The target is the DNA utilization protein HofO from Enterobacter.

Target sequence: MKATVPGRERPFSPLEFQAEGTRLVHWRPRQGGGELVLDAGWEQIPEVFSRLALRDVKVSAFTLAPEGSLLRLSVQLEQNDAN

Starting binder sequence: NSIPFDAFIAILRERPKEEPLTTENVIAALREHGISEVVFPAKSEEEAREAVAALRELFEEVRRLAAQ

Backbone model:
């Protein structure tokens, strides 16, 4: 038997990614989600996706591109349905 | 110039073993091949998780080699 209501991830906040060797380039909200763009090192990229998995969003697509001495990670996010 | 994720992984796996996967080396590899971006066109959560898992596997391999 479950002890609590299942499955509430914490709400997504783009400001969470402005730290720890990642830099928030911009967050562009749109209907049903948004575009999160970060500059990060290679080692931080798996951690970004781990953090996103703990939030109420889903990754629908992403790109990596060189940007100066960092990697620019652009993530297309969709908000989870209210269930 | 854009390439898909699996082509990107293949490039990284063909690198010399003595060259670690660092931010600088990943960027250098992309620039050497004339790649301006790598695209992960995930059509589902499962595809996105698989792409992230492949990136993690490469990262963990670099950690093991660096920790010798």
């Amino acid at each position: 038997m479950k002890a609590t209501v299942p499955g509430r991830e914490r709400p997504f906040s783009p400001l969470e990614f402005q730290a720890e060797g990642t830099r928030l380039v911009h967050w562009r909200p749109r209907q049903g989600g948004g575009e999160l763009v970060l500059d990060a090192g290679w080692e931080q990229i798996p951690e970004v996706f781990s953090r996103l998995a703990l939030r109420d969003v889903k990754v629908s697509a992403f790109t990596l591109a060189p940007e100066g001495s960092l990697l620019r990670l652009s993530v297309q996010l969709e908000q989870n349905d209210a269930n | 110039n854009s390439i898909p994720f699996d082509a990107f992984i293949a490039i990284l796996r063909e690198r010399p073993k003595e060259e670690p996967l660092t931010t600088e080396n990943v960027i250098a590899a992309l620039r050497e091949h004339g790649i301006s971006e790598v695209v992960f066109p995930a059509k589902s959560e499962e595809e996105a998780r698989e792409a992230v898992a492949a990136l993690r596997e490469l990262f963990e391999e670099v950690r093991r080699l660096a920790a010798q």

All structures and binding effects here are computed, not measured, and may be mistaken.

## Design 1

What happens when the binder's third helix takes two mutations, valine 52 to threonine and phenylalanine 59 to valine?

Predicted affinity is about the same, so the starting binder remains the template, the best design so far. Position 52 loses its contact with target Phe49, while position 59 trades target Trp42 and Glu43 for Pro46. The two effects could be small or could cancel.

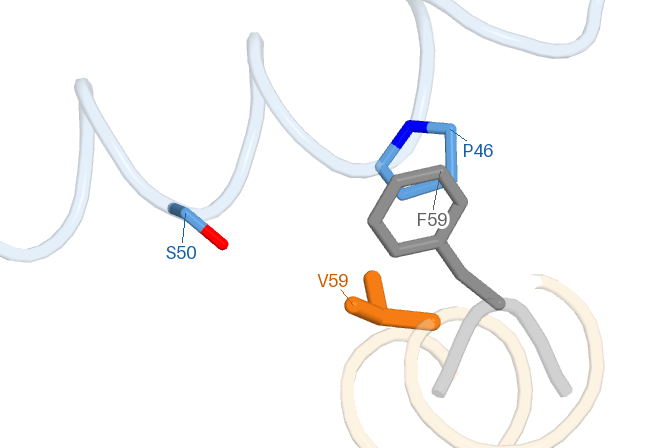
Phenylalanine 59 to valine, with the old binder overlaid on the new pose, the old side chain gray, the new one orange, and target Pro46 and Ser50 blue. Dashes in these pictures mark polar contacts in a single prediction; only those that persist from model to model count as bonds in the text.

## Design 2

How does serine 36 to leucine, in a binder loop, affect binding?

Computed binding holds steady, and the template stays. Both side chains only graze target Ala65 and Pro66, so the added hydrophobic bulk probably has little to rest against.

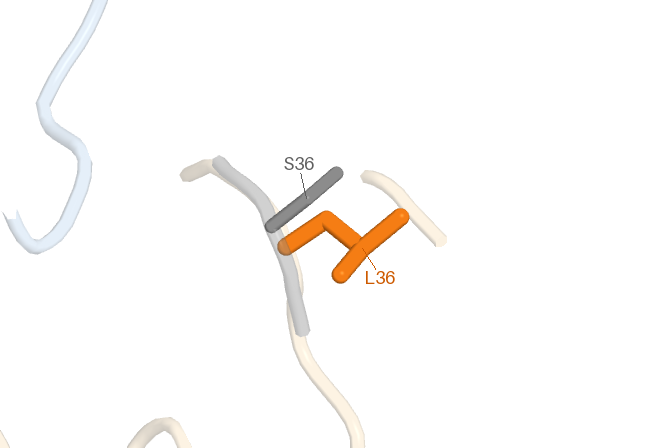
Serine 36 to leucine, with no target residue near enough to draw.

## Design 3

What comes of pairing phenylalanine 59 to valine with valine 62 to serine in the binder's third helix?

Predicted affinity is higher, and this becomes the template. Val59 keeps the contacts with target Trp42 and Glu43 and adds Pro46, while Ser62 brushes Trp42 where valine made no steady contact. Binder Leu55 also reaches target Ile45 and Pro46, and binder Glu37 meets target Thr63. Smaller side chains may let the helix settle closer, but neither mutation can be credited alone.

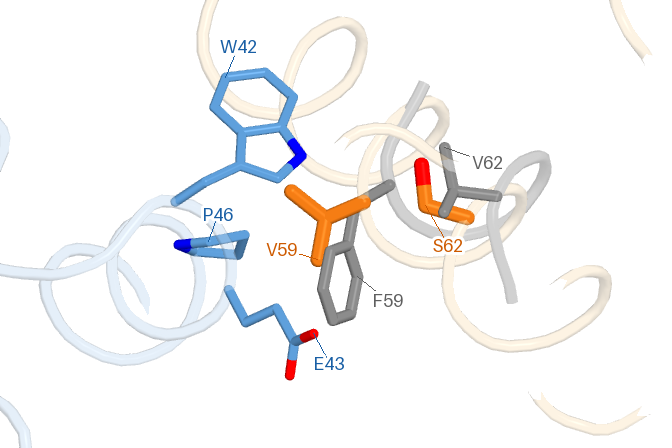
Phenylalanine 59 to valine and valine 62 to serine, beside target Trp42, Glu43 and Pro46.

## Design 4

Does proline 41 to arginine, in the binder strand that pairs with the target, make a difference?

Computed binding goes up, and Arg41 is carried forward. Like proline, it only skims target Ser60 and Ala61. Binder Leu55 exchanges target Ile45 and Pro46 for Phe49, and binder Glu37 loses target Thr63. These contacts do not explain the gain, though removing proline's backbone constraint may suit the strand.

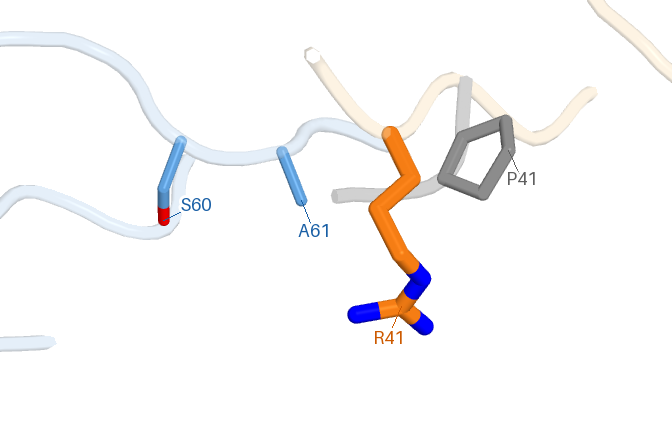
Proline 41 to arginine, near target Ser60 and Ala61.

## Design 5

How does the binder fare with two loop mutations, threonine 22 to serine and alanine 42 to tyrosine?

Its predicted affinity is lower, so neither is kept. Position 22 still grazes target Trp42, and binder Tyr42 retains alanine's packing and backbone hydrogen bond with target Ser60. The losses lie elsewhere: binder Glu45 leaves target Lys58, and binder Leu55 leaves target Phe49. The bulky tyrosine may shift the neighboring helix, although its effect is not isolated.

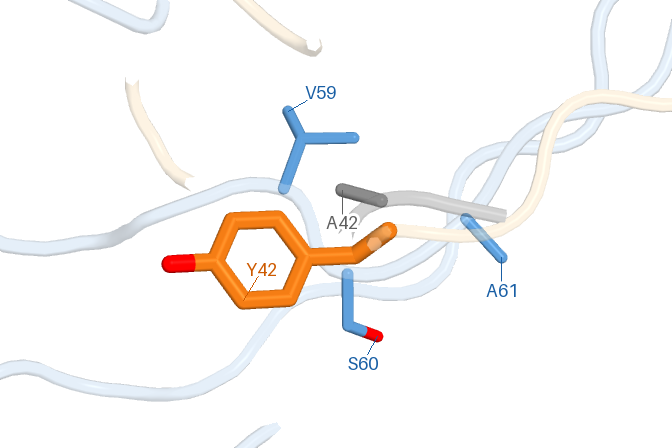
Alanine 42 to tyrosine, alongside target Val59, Ser60 and Ala61.

## Design 6

What do valine 52 to methionine and arginine 56 to tryptophan do in the binder's third helix?

They leave computed binding roughly level, and the template stands. Met52 keeps target Phe49 and extends to target Val59. Trp56 stays against target Pro46 but lacks arginine's hydrogen bond to target Ser50, so a gain may offset a loss.

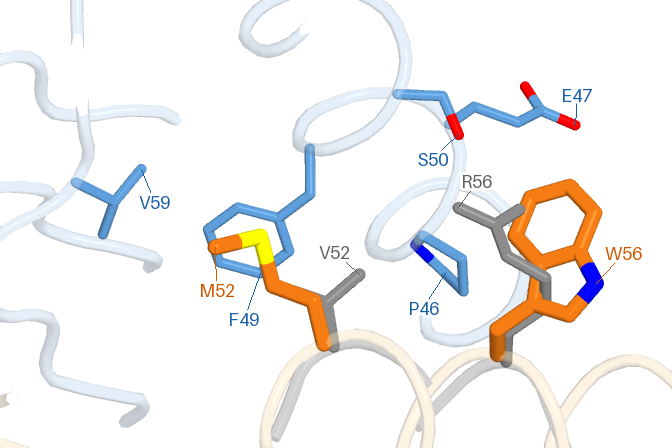
Valine 52 to methionine and arginine 56 to tryptophan, with target Pro46, Phe49, Ser50 and Val59.

## Design 7

What follows from phenylalanine 8 to valine in the binder's first helix, together with valine 52 to glutamine in its third?

Computed binding goes down, and both are dropped. Phe8 lies against target Trp42 and Leu64, whereas Val8 has no lasting contact. Gln52 still meets target Phe49. Losing the aromatic ring is the likelier cause, but a polar group beside Phe49 could also contribute.

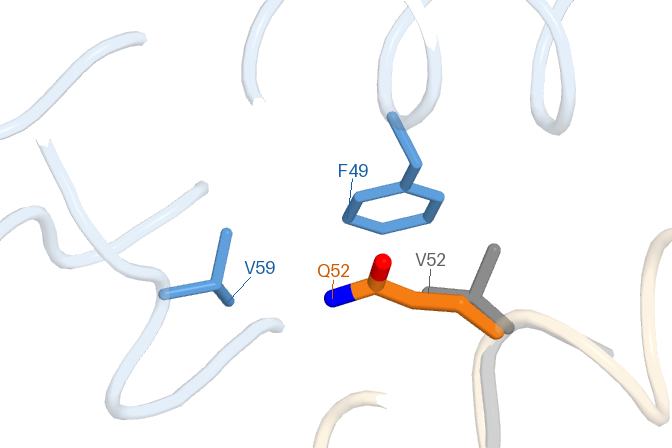
Valine 52 to glutamine, near target Phe49 and Val59.

## Design 8

In the binder's second helix, what is the effect of arginine 31 to glutamine?

Predicted affinity hardly moves, and the template keeps arginine. Arg31 only brushes target Pro66 and Gly68 here, so glutamine's lack of steady contact probably costs little.

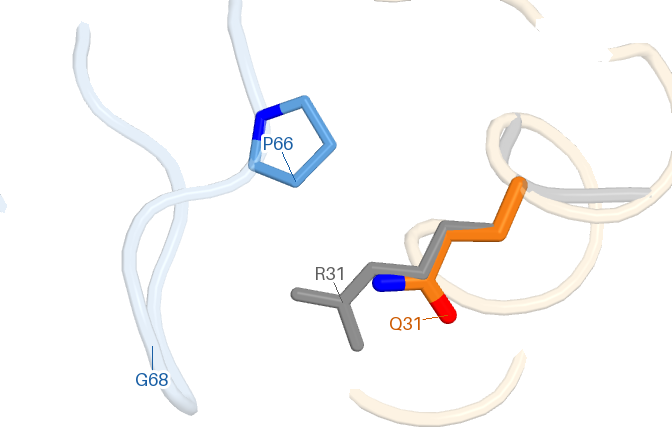
Arginine 31 to glutamine, near target Pro66 and Gly68.

## Design 9

How do leucine 55 to phenylalanine and arginine 56 to glutamine, neighbors in the binder's third helix, turn out?

Predicted affinity is lower, leaving the template unchanged. Phe55 keeps target Trp42 and Phe49 and adds Ile45 and Leu64, while Gln56 preserves the contact with target Pro46 and the hydrogen bond to Ser50. The contacts alone do not explain the drop. The ring may crowd the interface, or arginine's charge may matter in this pairing.

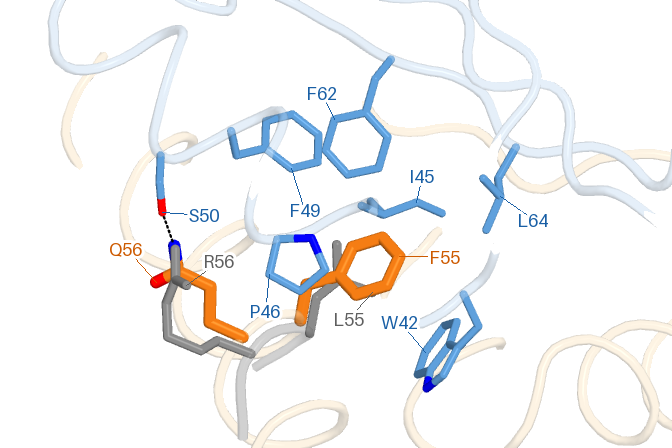
Leucine 55 to phenylalanine and arginine 56 to glutamine, among target Trp42, Ile45, Pro46, Phe49, Ser50 and Leu64.

## Design 10

What if isoleucine 27 to leucine, in the binder's second helix, accompanies glutamate 37 to arginine in its pairing strand?

Computed binding is much the same, and neither is adopted. Leu27 covers target Pro66, Ser69, Leu70 and Leu71 just as isoleucine does, consistent with their similar size and chemistry. Arg37 rests on target Thr63, where glutamate grazed Leu64 and Ala65, and binder Leu55 loses target Phe49.

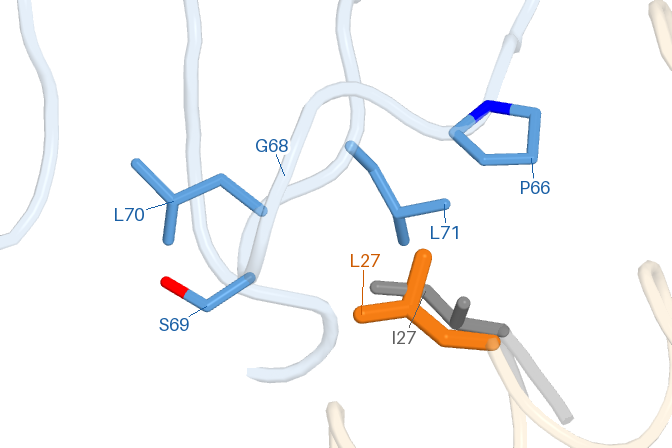
Isoleucine 27 to leucine, beside target Pro66, Ser69, Leu70 and Leu71.

## Design 11

Does leucine 21 to alanine, in a binder loop, alter binding?

Predicted affinity stays about level, and the template is retained. Alanine still touches target Trp42, suggesting that leucine's extra length adds little here.

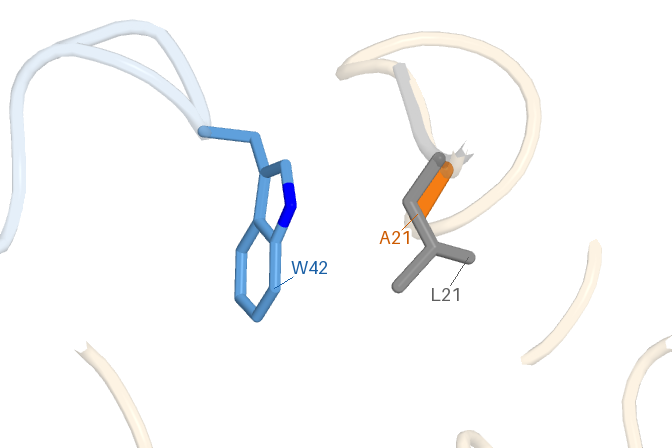
Leucine 21 to alanine, next to target Trp42.

## Design 12

What does valine 39 to threonine do in the binder's pairing strand?

It leaves computed binding essentially unchanged, so valine stays. Both residues lean on target Thr63, and both have the branched shape that suits a strand.

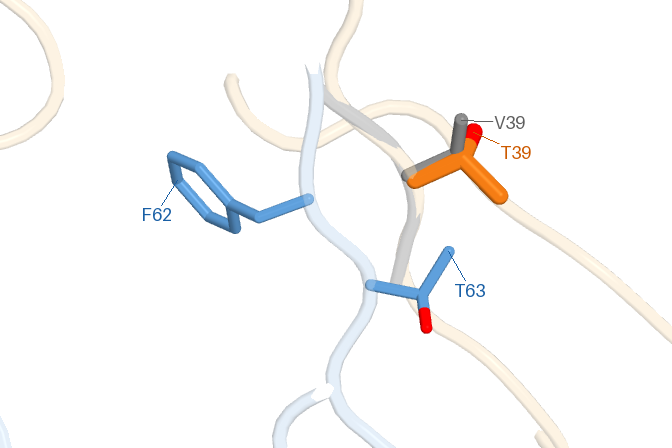
Valine 39 to threonine, across from target Phe62 and Thr63.

## Design 13

And what about a charge at the same position, with valine 39 to glutamate?

Predicted affinity is again similar, and the template holds. Glu39 only skims target Phe62 and Thr63, while binder Glu37 picks up contact with Thr63. The strands pair through their backbones, which may explain the tolerance.

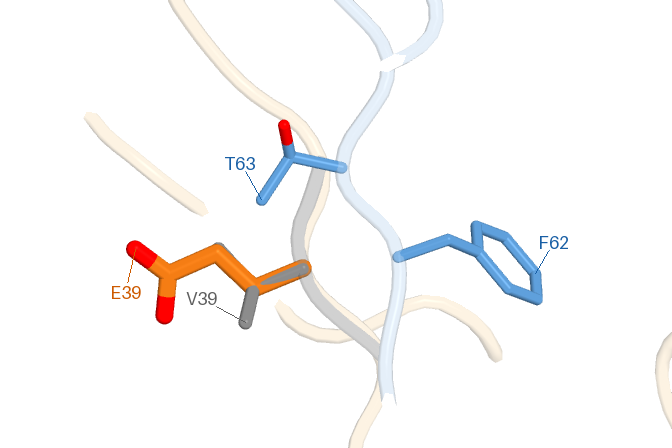
Valine 39 to glutamate, across from target Phe62 and Thr63.

## Design 14

How does arginine 31 to histidine, in the binder's second helix, compare with the template?

Computed binding shows no real change, and histidine is not kept. Its ring sits against target Pro66, which arginine only brushes, while binder Leu55 loses target Phe49. Any benefit of the new contact appears small or offset.

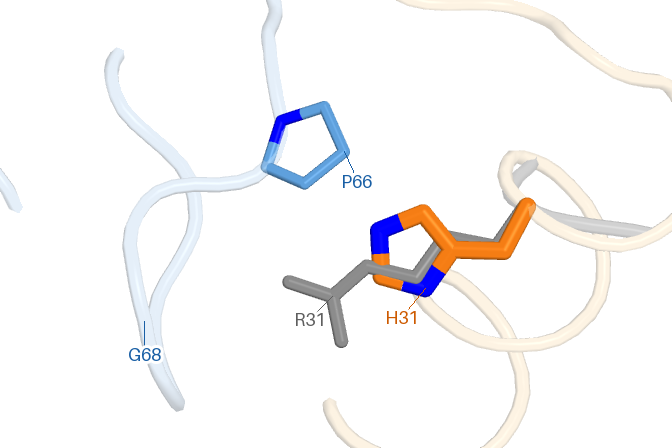
Arginine 31 to histidine, near target Pro66 and Gly68.

## Design 15

What results from leucine 55 to valine plus valine 59 to leucine in the binder's third helix?

Computed binding goes down, and the swap is discarded. Val55 keeps target Trp42 but trades Phe49 for Pro46, and Leu59 keeps valine's partners. Binder Thr23 gains hydrogen bonding to target Glu43, but binder Phe8 loses target Leu64, binder Ile27 loses target Pro66, and binder Arg56 loses target Pro46. Moving bulk along the helix may change how the whole binder sits.

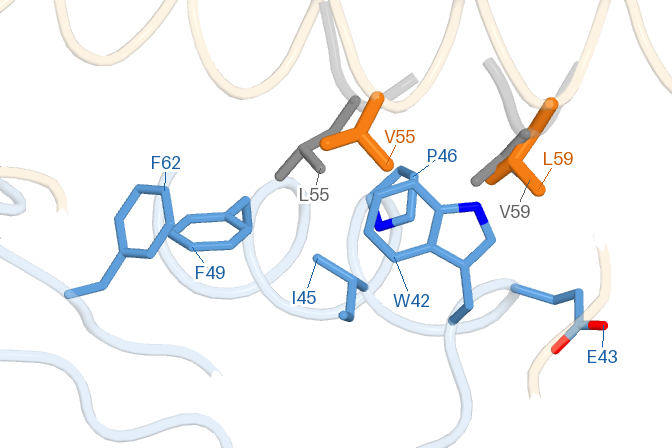
Leucine 55 to valine and valine 59 to leucine, with target Trp42, Glu43, Pro46 and Phe49.

## Design 16

What is the effect of alanine 48 to leucine, earlier in that helix?

Predicted affinity is higher, and Leu48 joins the template. Alanine scarcely reaches target Val59, whereas leucine rests against it. Covering this hydrophobic strand residue probably accounts for the gain, even though binder Leu55 loses target Phe49.

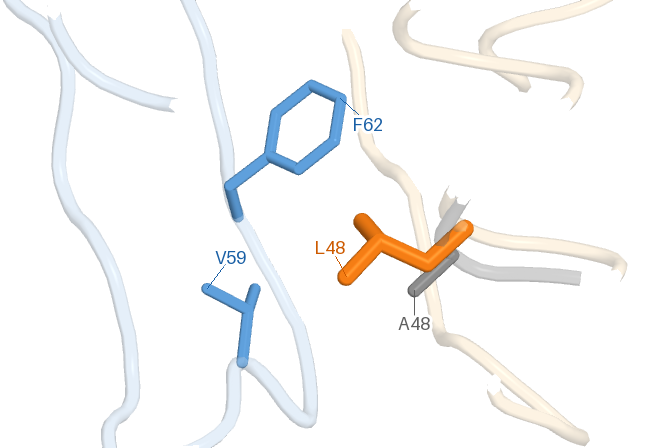
Alanine 48 to leucine, beside target Val59 and Phe62.

## Design 17

What happens with a still larger side chain there, leucine 48 to phenylalanine?

Computed binding stays about where it is, so leucine remains. Phe48 touches target Phe49 and Phe62 as well as Val59, and binder Leu55 regains Phe49. Once this position reaches target Val59, further bulk seems to add little.

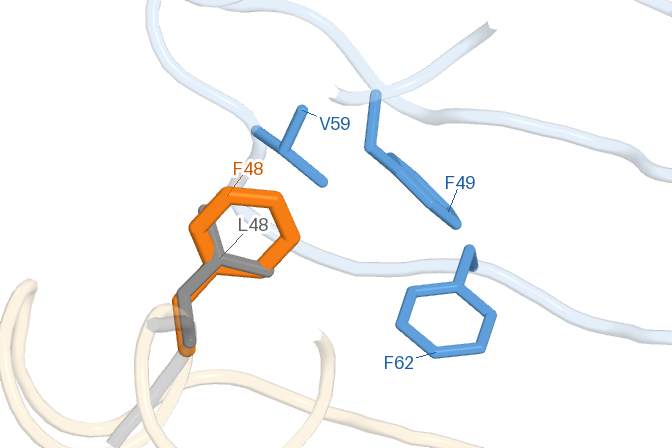
Leucine 48 to phenylalanine, among target Phe49, Val59 and Phe62.

## Design 18

Does arginine 31 to leucine, in the binder's second helix, shift the result?

Predicted affinity is comparable, and the template stays. Arg31 now forms a hydrogen bond to the backbone of target Gly68, which leucine exchanges for nonpolar contact with target Pro66. Given the similar results with glutamine and histidine, neither interaction seems decisive.

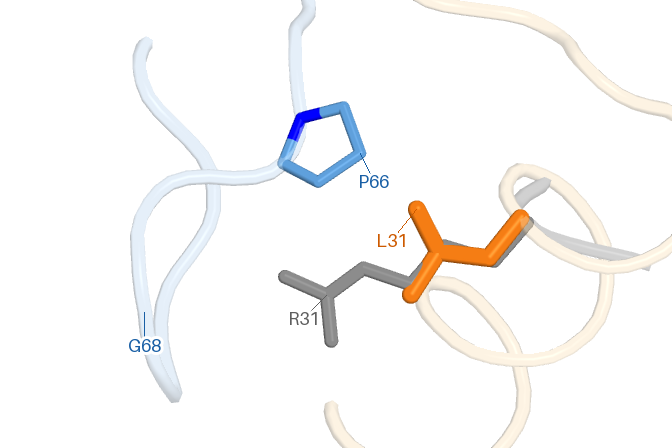
Arginine 31 to leucine, near target Pro66 and Gly68.

## Design 19

How does the binder respond to phenylalanine 8 to aspartate in its first helix and leucine 58 to isoleucine in its third?

Computed binding goes down, and neither mutation is kept. Asp8 loses the ring's contacts with target Trp42 and Leu64, while Ile58 still meets Trp42. Binder Arg63 gains a salt bridge with target Glu43, and binder Arg56 a hydrogen bond to the backbone of target Pro46, but binder Arg31 loses its bond to target Gly68. Replacing a ring with a charge beside hydrophobic residues is the probable cause, though it is not tested alone.

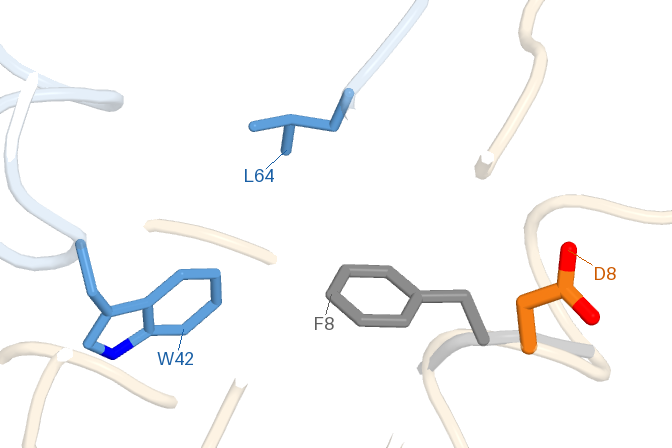
Phenylalanine 8 to aspartate, near target Trp42 and Leu64.

## What the predictions favor

Design 16 is the best overall, with far higher predicted affinity than the start. It carries proline 41 to arginine, alanine 48 to leucine, phenylalanine 59 to valine and valine 62 to serine.

Final binder sequence: NSIPFDAFIAILRERPKEEPLTTENVIAALREHGISEVVFRAKSEEELREAVAALRELVEESRRLAAQ

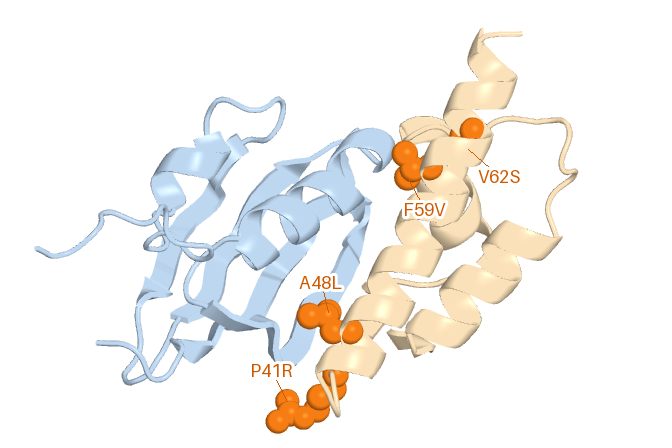
The final complex, with the target pale blue, the binder pale orange and side chains that differ from the start as orange spheres.

The predictions favor a hydrophobic surround for target Trp42, supplied by binder Phe8, Leu12, Leu21, Val26, Leu55, Leu58 and Val59. Binder Val38, Phe40 and Ala42 form backbone hydrogen bonds with target Leu64, Phe62 and Ser60, respectively, and arginine is preferred to proline at binder position 41. Binder Ile27 and Leu30 cover target Pro66, while binder Thr23, Arg56 and Arg63 form hydrogen bonds to the target helix.

Along the binder's third helix, computed binding favors a hydrophobic residue at 48 long enough to reach target Val59, leucine at 55, and valine at 59 paired with serine at 62. Binder positions 21, 31, 36 and 39 tolerate the substitutions tried.

The predictions argue against a small or charged residue at binder position 8, a larger or smaller one at 55, and tyrosine at 42 combined with serine at 22. Each of these warnings rests on paired mutations, so the blame for any single change remains an inference.